# Design review: a minibinder against a GIY-YIG nuclease family protein

The target was a GIY-YIG nuclease family protein from a Candidatus Bathyarchaeota archaeon. The site comprised its N-terminal tail, the strand that follows, and neighbouring strands and loops.

Target sequence: MSQLRLHQDIAGYIFEGPYLDHQRTPEQDGLYAIISHDGKQYYLLDIGYAKNIKKACQVNPHKECWQQYKQGNIHYAFLKSPDIDTQSYRAIIADIRKKIPKIPCGAPIP

Starting binder, 66 residues: EDLEEELRRVLGFPLSPEAMRRIRRALARGGRRVSLRIRWTPYEVRFYLFVDGEIEAEFERARAAR

Predicted starting complex, target first:
């Protein structure tokens, strides 16, 4: 059966997601994004690099911060590509945090 | 397994009946890669329905007034 995949534009980068269930996130390296929506706008709560996106979404030192700043349900999004190395992922994080300066949570922690 | 409710929970608002009809029709064809791209702008939320990498529909929702 076909499943609907979601993608969301975050500061010009196309992330897969947002999903309520972190089980839909991959066991691969890449960027994870923690998002909430209140029906009026989305809120990027955190963004980081992880060697295992699914694990980072399950077990993360910033989870308490996510709960503190959420404006609705927590959603999970990710960006991965075999053509992007770790340095390029970190550059993307820096670019997003520059374009969205009020991200309340997180430093990149694997 | 209510796709409409799942999307409402993710987005924070329900999609229109027309949008849901198009999404359901795309999924019902089977064997296709169906995705919905979400773009938040200052004035609206735009949606792009892709089937096998081709845009099949666009629709939008005005952002709630404050």

All structures and binding effects described here were predicted by computation, and none was measured.

In the starting model, the binder's first strand paired with target Arg5, His7 and Asp9 through backbone hydrogen bonds, while its helices covered target Leu4, Leu6, Pro18 and Leu20. Each variant was made by substitutions in the incumbent, the best binder up to that point, and compared with it.

## The first strand and its flanking loops

W40Y+G30P+R63K: predicted binding held steady, and the starting design remained the incumbent. Binder Trp40 had rested against target Gln8, His37, Lys40, Gln41 and Tyr42. Tyrosine kept Gln8, Gln41 and Tyr42, suggesting that its ring covered enough of this patch. Binder Lys63 retained arginine's hydrogen bond to the target Lys40 backbone but lost target Gln41. Binder position 30 made no lasting contact either way.

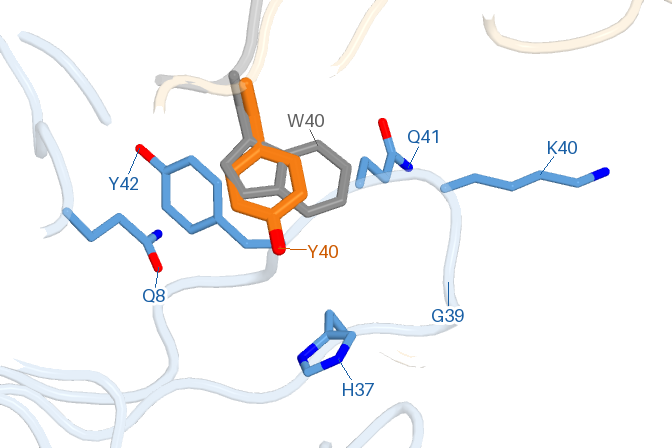
W40Y beside target Gln8, His37, Lys40, Gln41 and Tyr42, with the old side chain gray, the new one orange and target residues blue. Here and below, any dashes link polar atoms that lie close in one sampled model; the text counts only contacts that most of the models share.

Relative to the incumbent, L27V+G30P+R37L was predicted to favor complex formation. Binder Leu37 kept arginine's packing against target His7 and Ile14 and added Gln8, so a compact nonpolar side chain may have suited this strand face. Binder Val27 still met target Leu4, and the backbones of binder Val27, Arg29 and Gly31 gained hydrogen bonds to target Ser2. Binder Pro30 only grazed the tail but may have shaped the loop, and binder Arg39 gained a salt bridge to target Asp9. All three substitutions were carried forward, their separate contributions unknown.

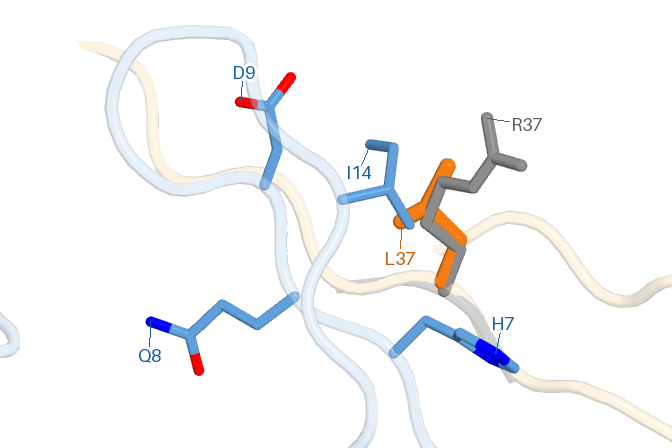
R37L beside target His7, Gln8, Asp9 and Ile14.

R32H+W40L+R63Y, compared with the incumbent, was predicted to reduce affinity sharply. Binder Leu40 reached only target Tyr42, giving up His37, Lys40 and Gln41, probably because it was too small to span them. Binder Tyr63 lay against target Lys40 without arginine's hydrogen bond, while binder His32 preserved the backbone bond to target Ser2.

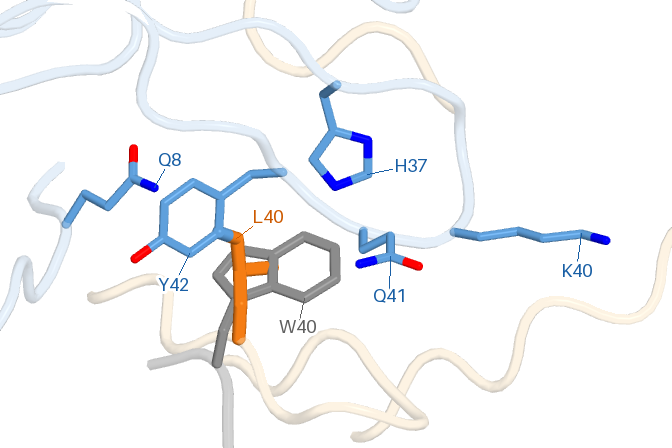
W40L among target Gln8, His37, Lys40, Gln41 and Tyr42.

For F13V+A65L, predicted affinity was compromised. Binder Phe13, in the loop after the first helix, had packed against target Gly39, which valine hardly reached. Glycine leaves its backbone exposed, plausibly offering a seat for a flat ring. Binder Leu65 added only a glancing contact with target Lys40, and binder Arg61 lost its hydrogen bond to the target Gly39 backbone.

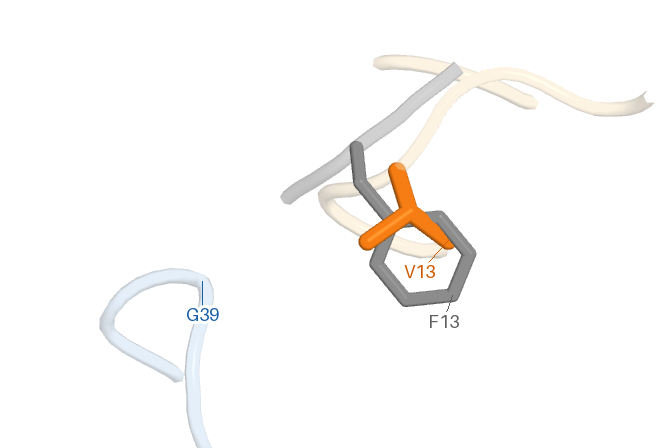
F13V beside target Gly39.

## The strand pairing and the helices beside it

Applied to the incumbent, L36Y+R66A strongly disfavored predicted binding. The binder could not be placed reliably, so there were no new contacts to inspect. Binder Leu36 had packed against target Leu6 while its backbone paired with target Arg5 and His7, whereas binder Arg66 had no stable contact. Crowding by tyrosine was therefore the likelier cause, though it was not tested alone.

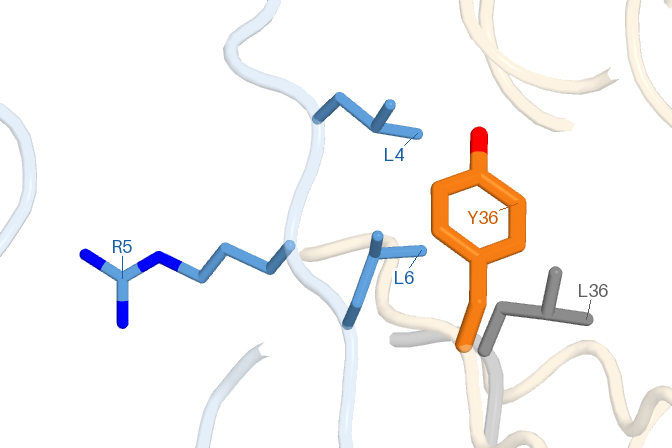
L36Y with target Leu4, Arg5 and Leu6.

Versus the incumbent, R32Q+I38H+W40H was modelled to bind far worse. Binder Gln32 kept its backbone bond, and binder His38, like isoleucine, paired with target His7 and Asp9 and packed against Gln8. Binder His40, however, retained only target Tyr42. As with leucine there, reduced coverage of the patch probably contributed.

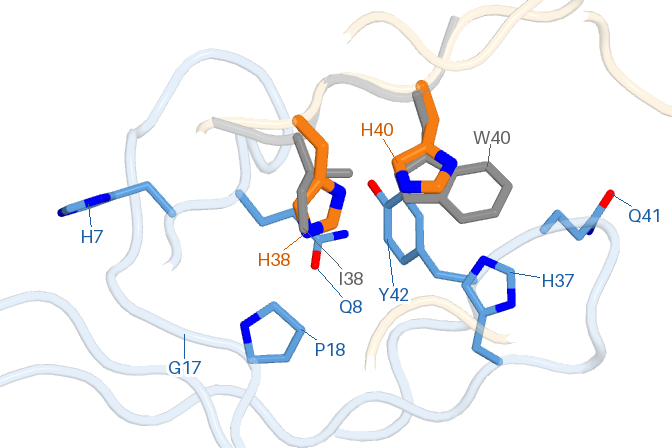
I38H+W40H near target His7, Gln8, Pro18, His37, Gln41 and Tyr42.

R9Y+S35F: computed binding deteriorated versus the incumbent. Binder Arg9 had lain against target Leu20, with a backbone hydrogen bond to target His75, and tyrosine merely brushed both. Binder Val10 also lost target Leu20. Binder Phe35 packed against target Arg5 and His7, which serine had scarcely met, but this apparently did not offset the loosened helix.

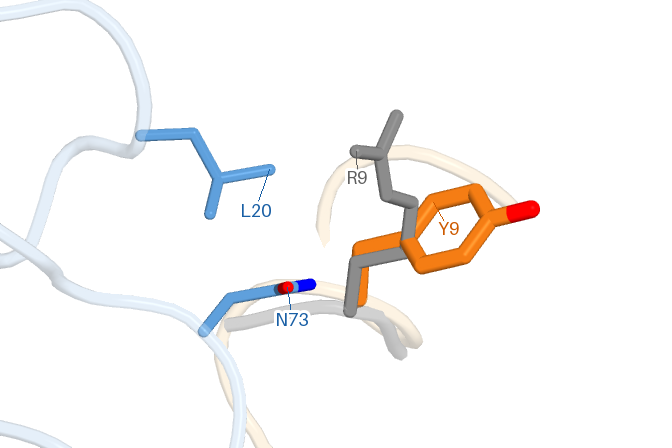
R9Y beside target Leu20 and Asn73.

Relative to the incumbent, R32S+I38L seemed to disfavor complex formation in the model. Binder Ser32 still bonded to target Ser2, and binder Leu38 kept the strand pairing and the packing on target Gln8, so local contacts did not explain the result. Elsewhere, binder Val10, Gly31 and Trp40 lost target Leu20, Ser2 and Lys40, respectively.

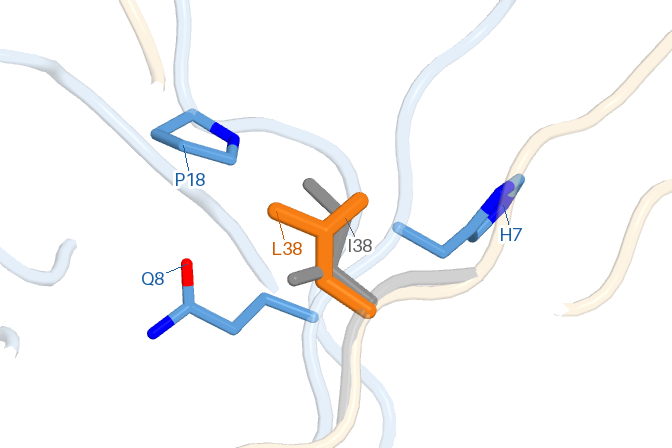
I38L beside target His7, Gln8 and Pro18.

L3F+L36I was predicted to reduce affinity compared with the incumbent. Binder Phe3 met target Leu4 as leucine had. Binder Ile36 maintained the backbone pairing, but its packing moved from target Leu6 to Leu4. Isoleucine branches closer to the backbone than leucine, so shape may have mattered here beyond hydrophobicity.

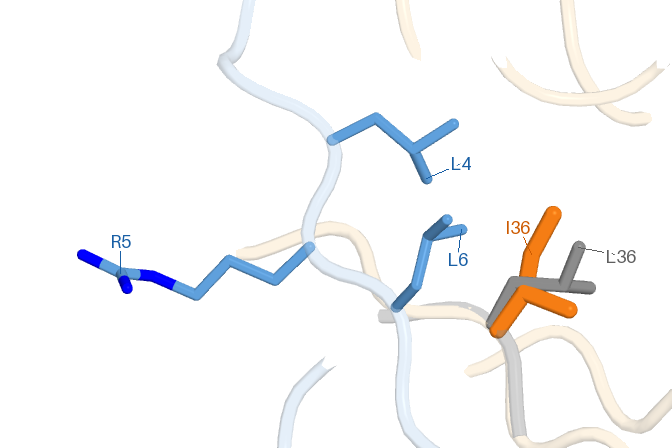
L36I beside target Leu4, Arg5 and Leu6.

## The target's tail and the loop around its Gly39

Expected affinity for L11E+I23F+V34M was severely compromised, and no dependable bound arrangement emerged. Binder Val34 had packed against target Leu4 and paired with target Arg5, while binder Leu11 and Ile23 had only skimmed the target. A new charge and larger side chains might have disturbed the binder's own core, but the cause remained unresolved.

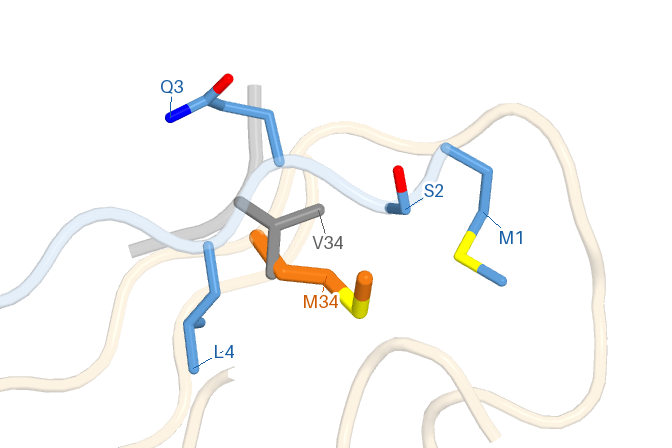
V34M with target Met1, Ser2, Gln3 and Leu4.

Applied to the incumbent, G12Y+A28M+R29S disfavored computed binding. Where glycine had made little contact, binder Tyr12 packed against target His37, Gly39 and Asn73 and hydrogen-bonded to Asn73. Binder Met28 and Ser29 behaved like their predecessors. However, binder Val10, Phe13 and Ile38 lost their packing on target Leu20, Gly39 and Gln8, respectively, suggesting that the new contacts came at the expense of existing ones.

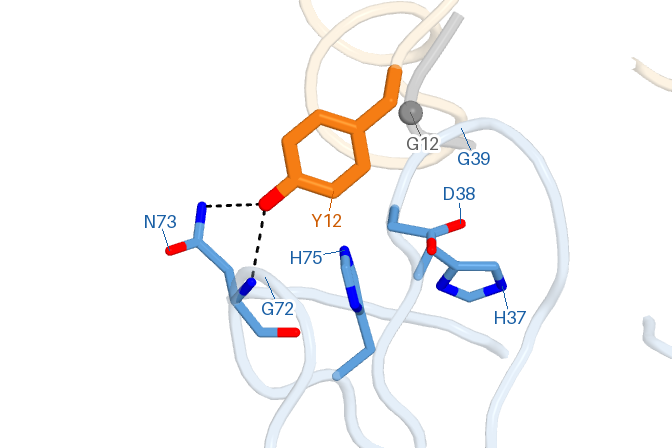
G12Y near target His37, Gly39, Asn73 and His75.

Versus the incumbent, F13T+V27N+A64Y was predicted to bind much worse. Binder Asn27 hydrogen-bonded to the target Leu4 backbone but gave up valine's packing on that residue, and binder positions 27, 29 and 31 lost their backbone bonds to target Ser2. A polar side chain probably suited this leucine poorly. Binder Thr13 still met target Gly39, and binder Tyr64 packed more fully than alanine against target Lys40.

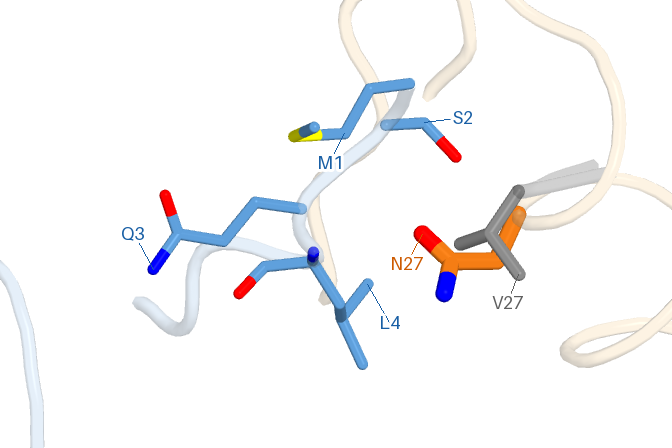
V27N beside target Met1, Ser2, Gln3 and Leu4.

W40Y+R66Q: modelled binding held steady, and the incumbent was retained. Binder Tyr40 again lay against target Gln8, Gln41 and Tyr42, without tryptophan's contacts to target His37 and Lys40. Binder position 66 stayed off the interface, strengthening the inference that tyrosine could stand in for tryptophan.

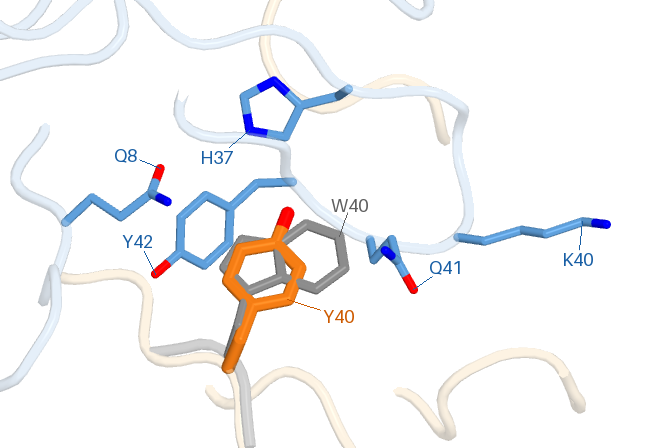
W40Y among target Gln8, His37, Lys40, Gln41 and Tyr42.

## The surface around target Leu6 and Leu20

Relative to the incumbent, V10I+E56R was computed to favor complex formation. Binder Ile10 kept valine's packing on target Pro18 and Leu20 and its backbone bond to target His37, but no longer packed against target Leu6 or His75. Binder Arg9 also lost its bond to target His75. Binder position 56, on the third strand, had no persistent target contact with either charge. A snugger fit from isoleucine and an indirect charge effect were both possible, and the contacts did not settle the matter. Both substitutions were carried forward.

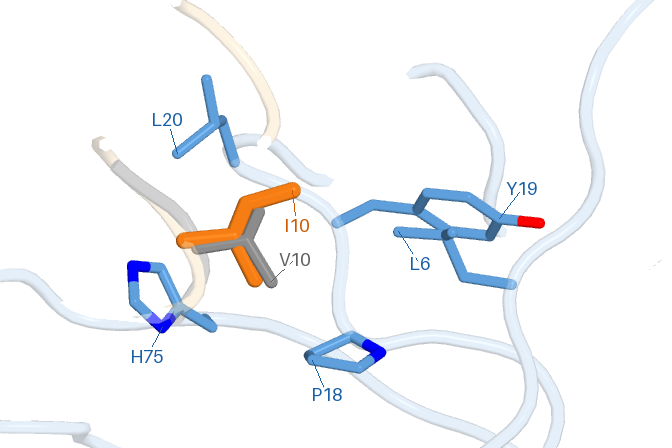
V10I among target Leu6, Pro18, Tyr19, Leu20 and His75.

L36P+L37V, compared with the new incumbent, was predicted to reduce affinity greatly, and the binder's placement became uncertain. Proline lacks a backbone amide hydrogen and fits poorly within strands, so it probably broke the pairing of binder position 36 with target Arg5 and His7. Any cost of shortening binder Leu37, which had covered target His7, Gln8 and Ile14, could not be separated out.

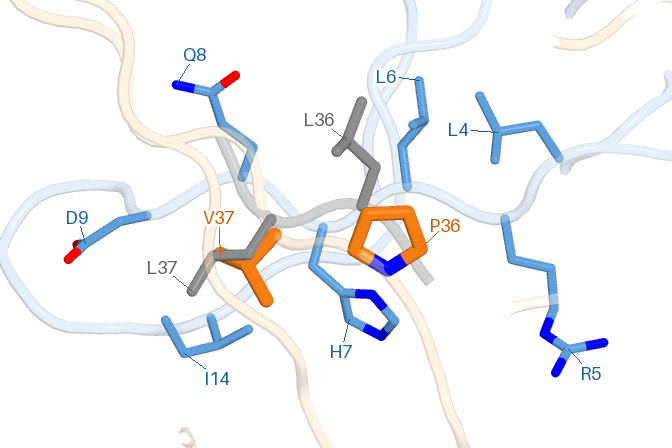
L36P+L37V with target Leu4 through Asp9 and Ile14.

For R32A+L36V+R39Y, modelled affinity was compromised. Binder Val36 kept the pairing but shifted from target Leu6 to Leu4, just as the similarly branched isoleucine had. Binder Tyr39 touched target Asp9 without arginine's salt bridge, and either change could have been costly. Binder Ala32 retained the backbone bond to target Ser2.

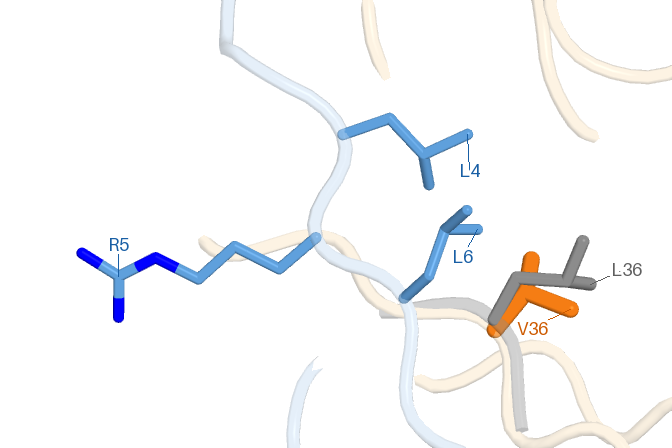
L36V beside target Leu4, Arg5 and Leu6.

Applied to the incumbent, L3D+R9Y+L11K disfavored predicted binding. Binder Asp3 lost leucine's packing on target Leu4, binder Lys11 made no lasting contact, and binder Tyr9 moved from target Leu20 to Tyr19 and Arg24. Binder Glu6 gained polar contacts, but binder Leu7 left target Leu4 and Leu6, and binder Ile10 left target Pro18. The first helix appeared to have slid off its nonpolar seat, perhaps because charges had replaced leucines.

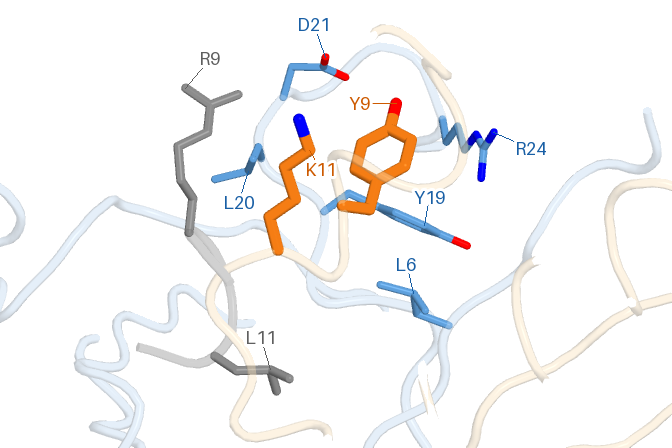
R9Y+L11K near target Leu6, Tyr19, Leu20 and Arg24, with the old binder laid onto the new pose.

## What the target wants from a binder

The best design overall carried V10I+L27V+G30P+R37L+E56R. It was predicted to bind better than the starting design, with a confidently modelled interface.

Final binder: EDLEEELRRILGFPLSPEAMRRIRRAVARPGRRVSLLIRWTPYEVRFYLFVDGEIRAEFERARAAR

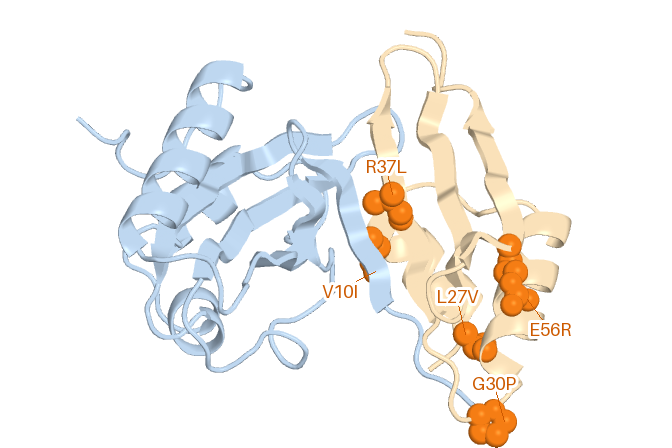
The whole final complex, with the target pale blue, the binder pale orange and side chains that differ from the start as orange spheres.

The predictions favored a binder strand that paired with target Arg5, His7 and Asp9 through binder Val34, Leu36 and Ile38. Of the residues tried at position 36, only leucine was seen to pack against target Leu6. The favored strand also offered nonpolar Leu37 to target His7 and Ile14, positively charged Arg39 to target Asp9, and a large aromatic residue at position 40, tryptophan or tyrosine, to target Gln41 and Tyr42.

Around that strand, the predictions favored nonpolar cover for target Leu4, Leu6, Pro18 and Leu20, supplied by binder Leu3, Leu7, Ile10 and Val27. The best model also had binder Arg9 against target Leu20, binder Phe13 on target Gly39, and a binder loop presenting its backbone to target Ser2.

The predictions argued against proline, tyrosine or beta-branched residues at binder position 36, leucine or histidine at 40, tyrosine at 9, smaller residues at 13, and polar or charged replacements for the helical side chains facing target Leu4. Because every variant combined substitutions, these preferences remained inferences, best supported where a pattern recurred, as at binder positions 36 and 40.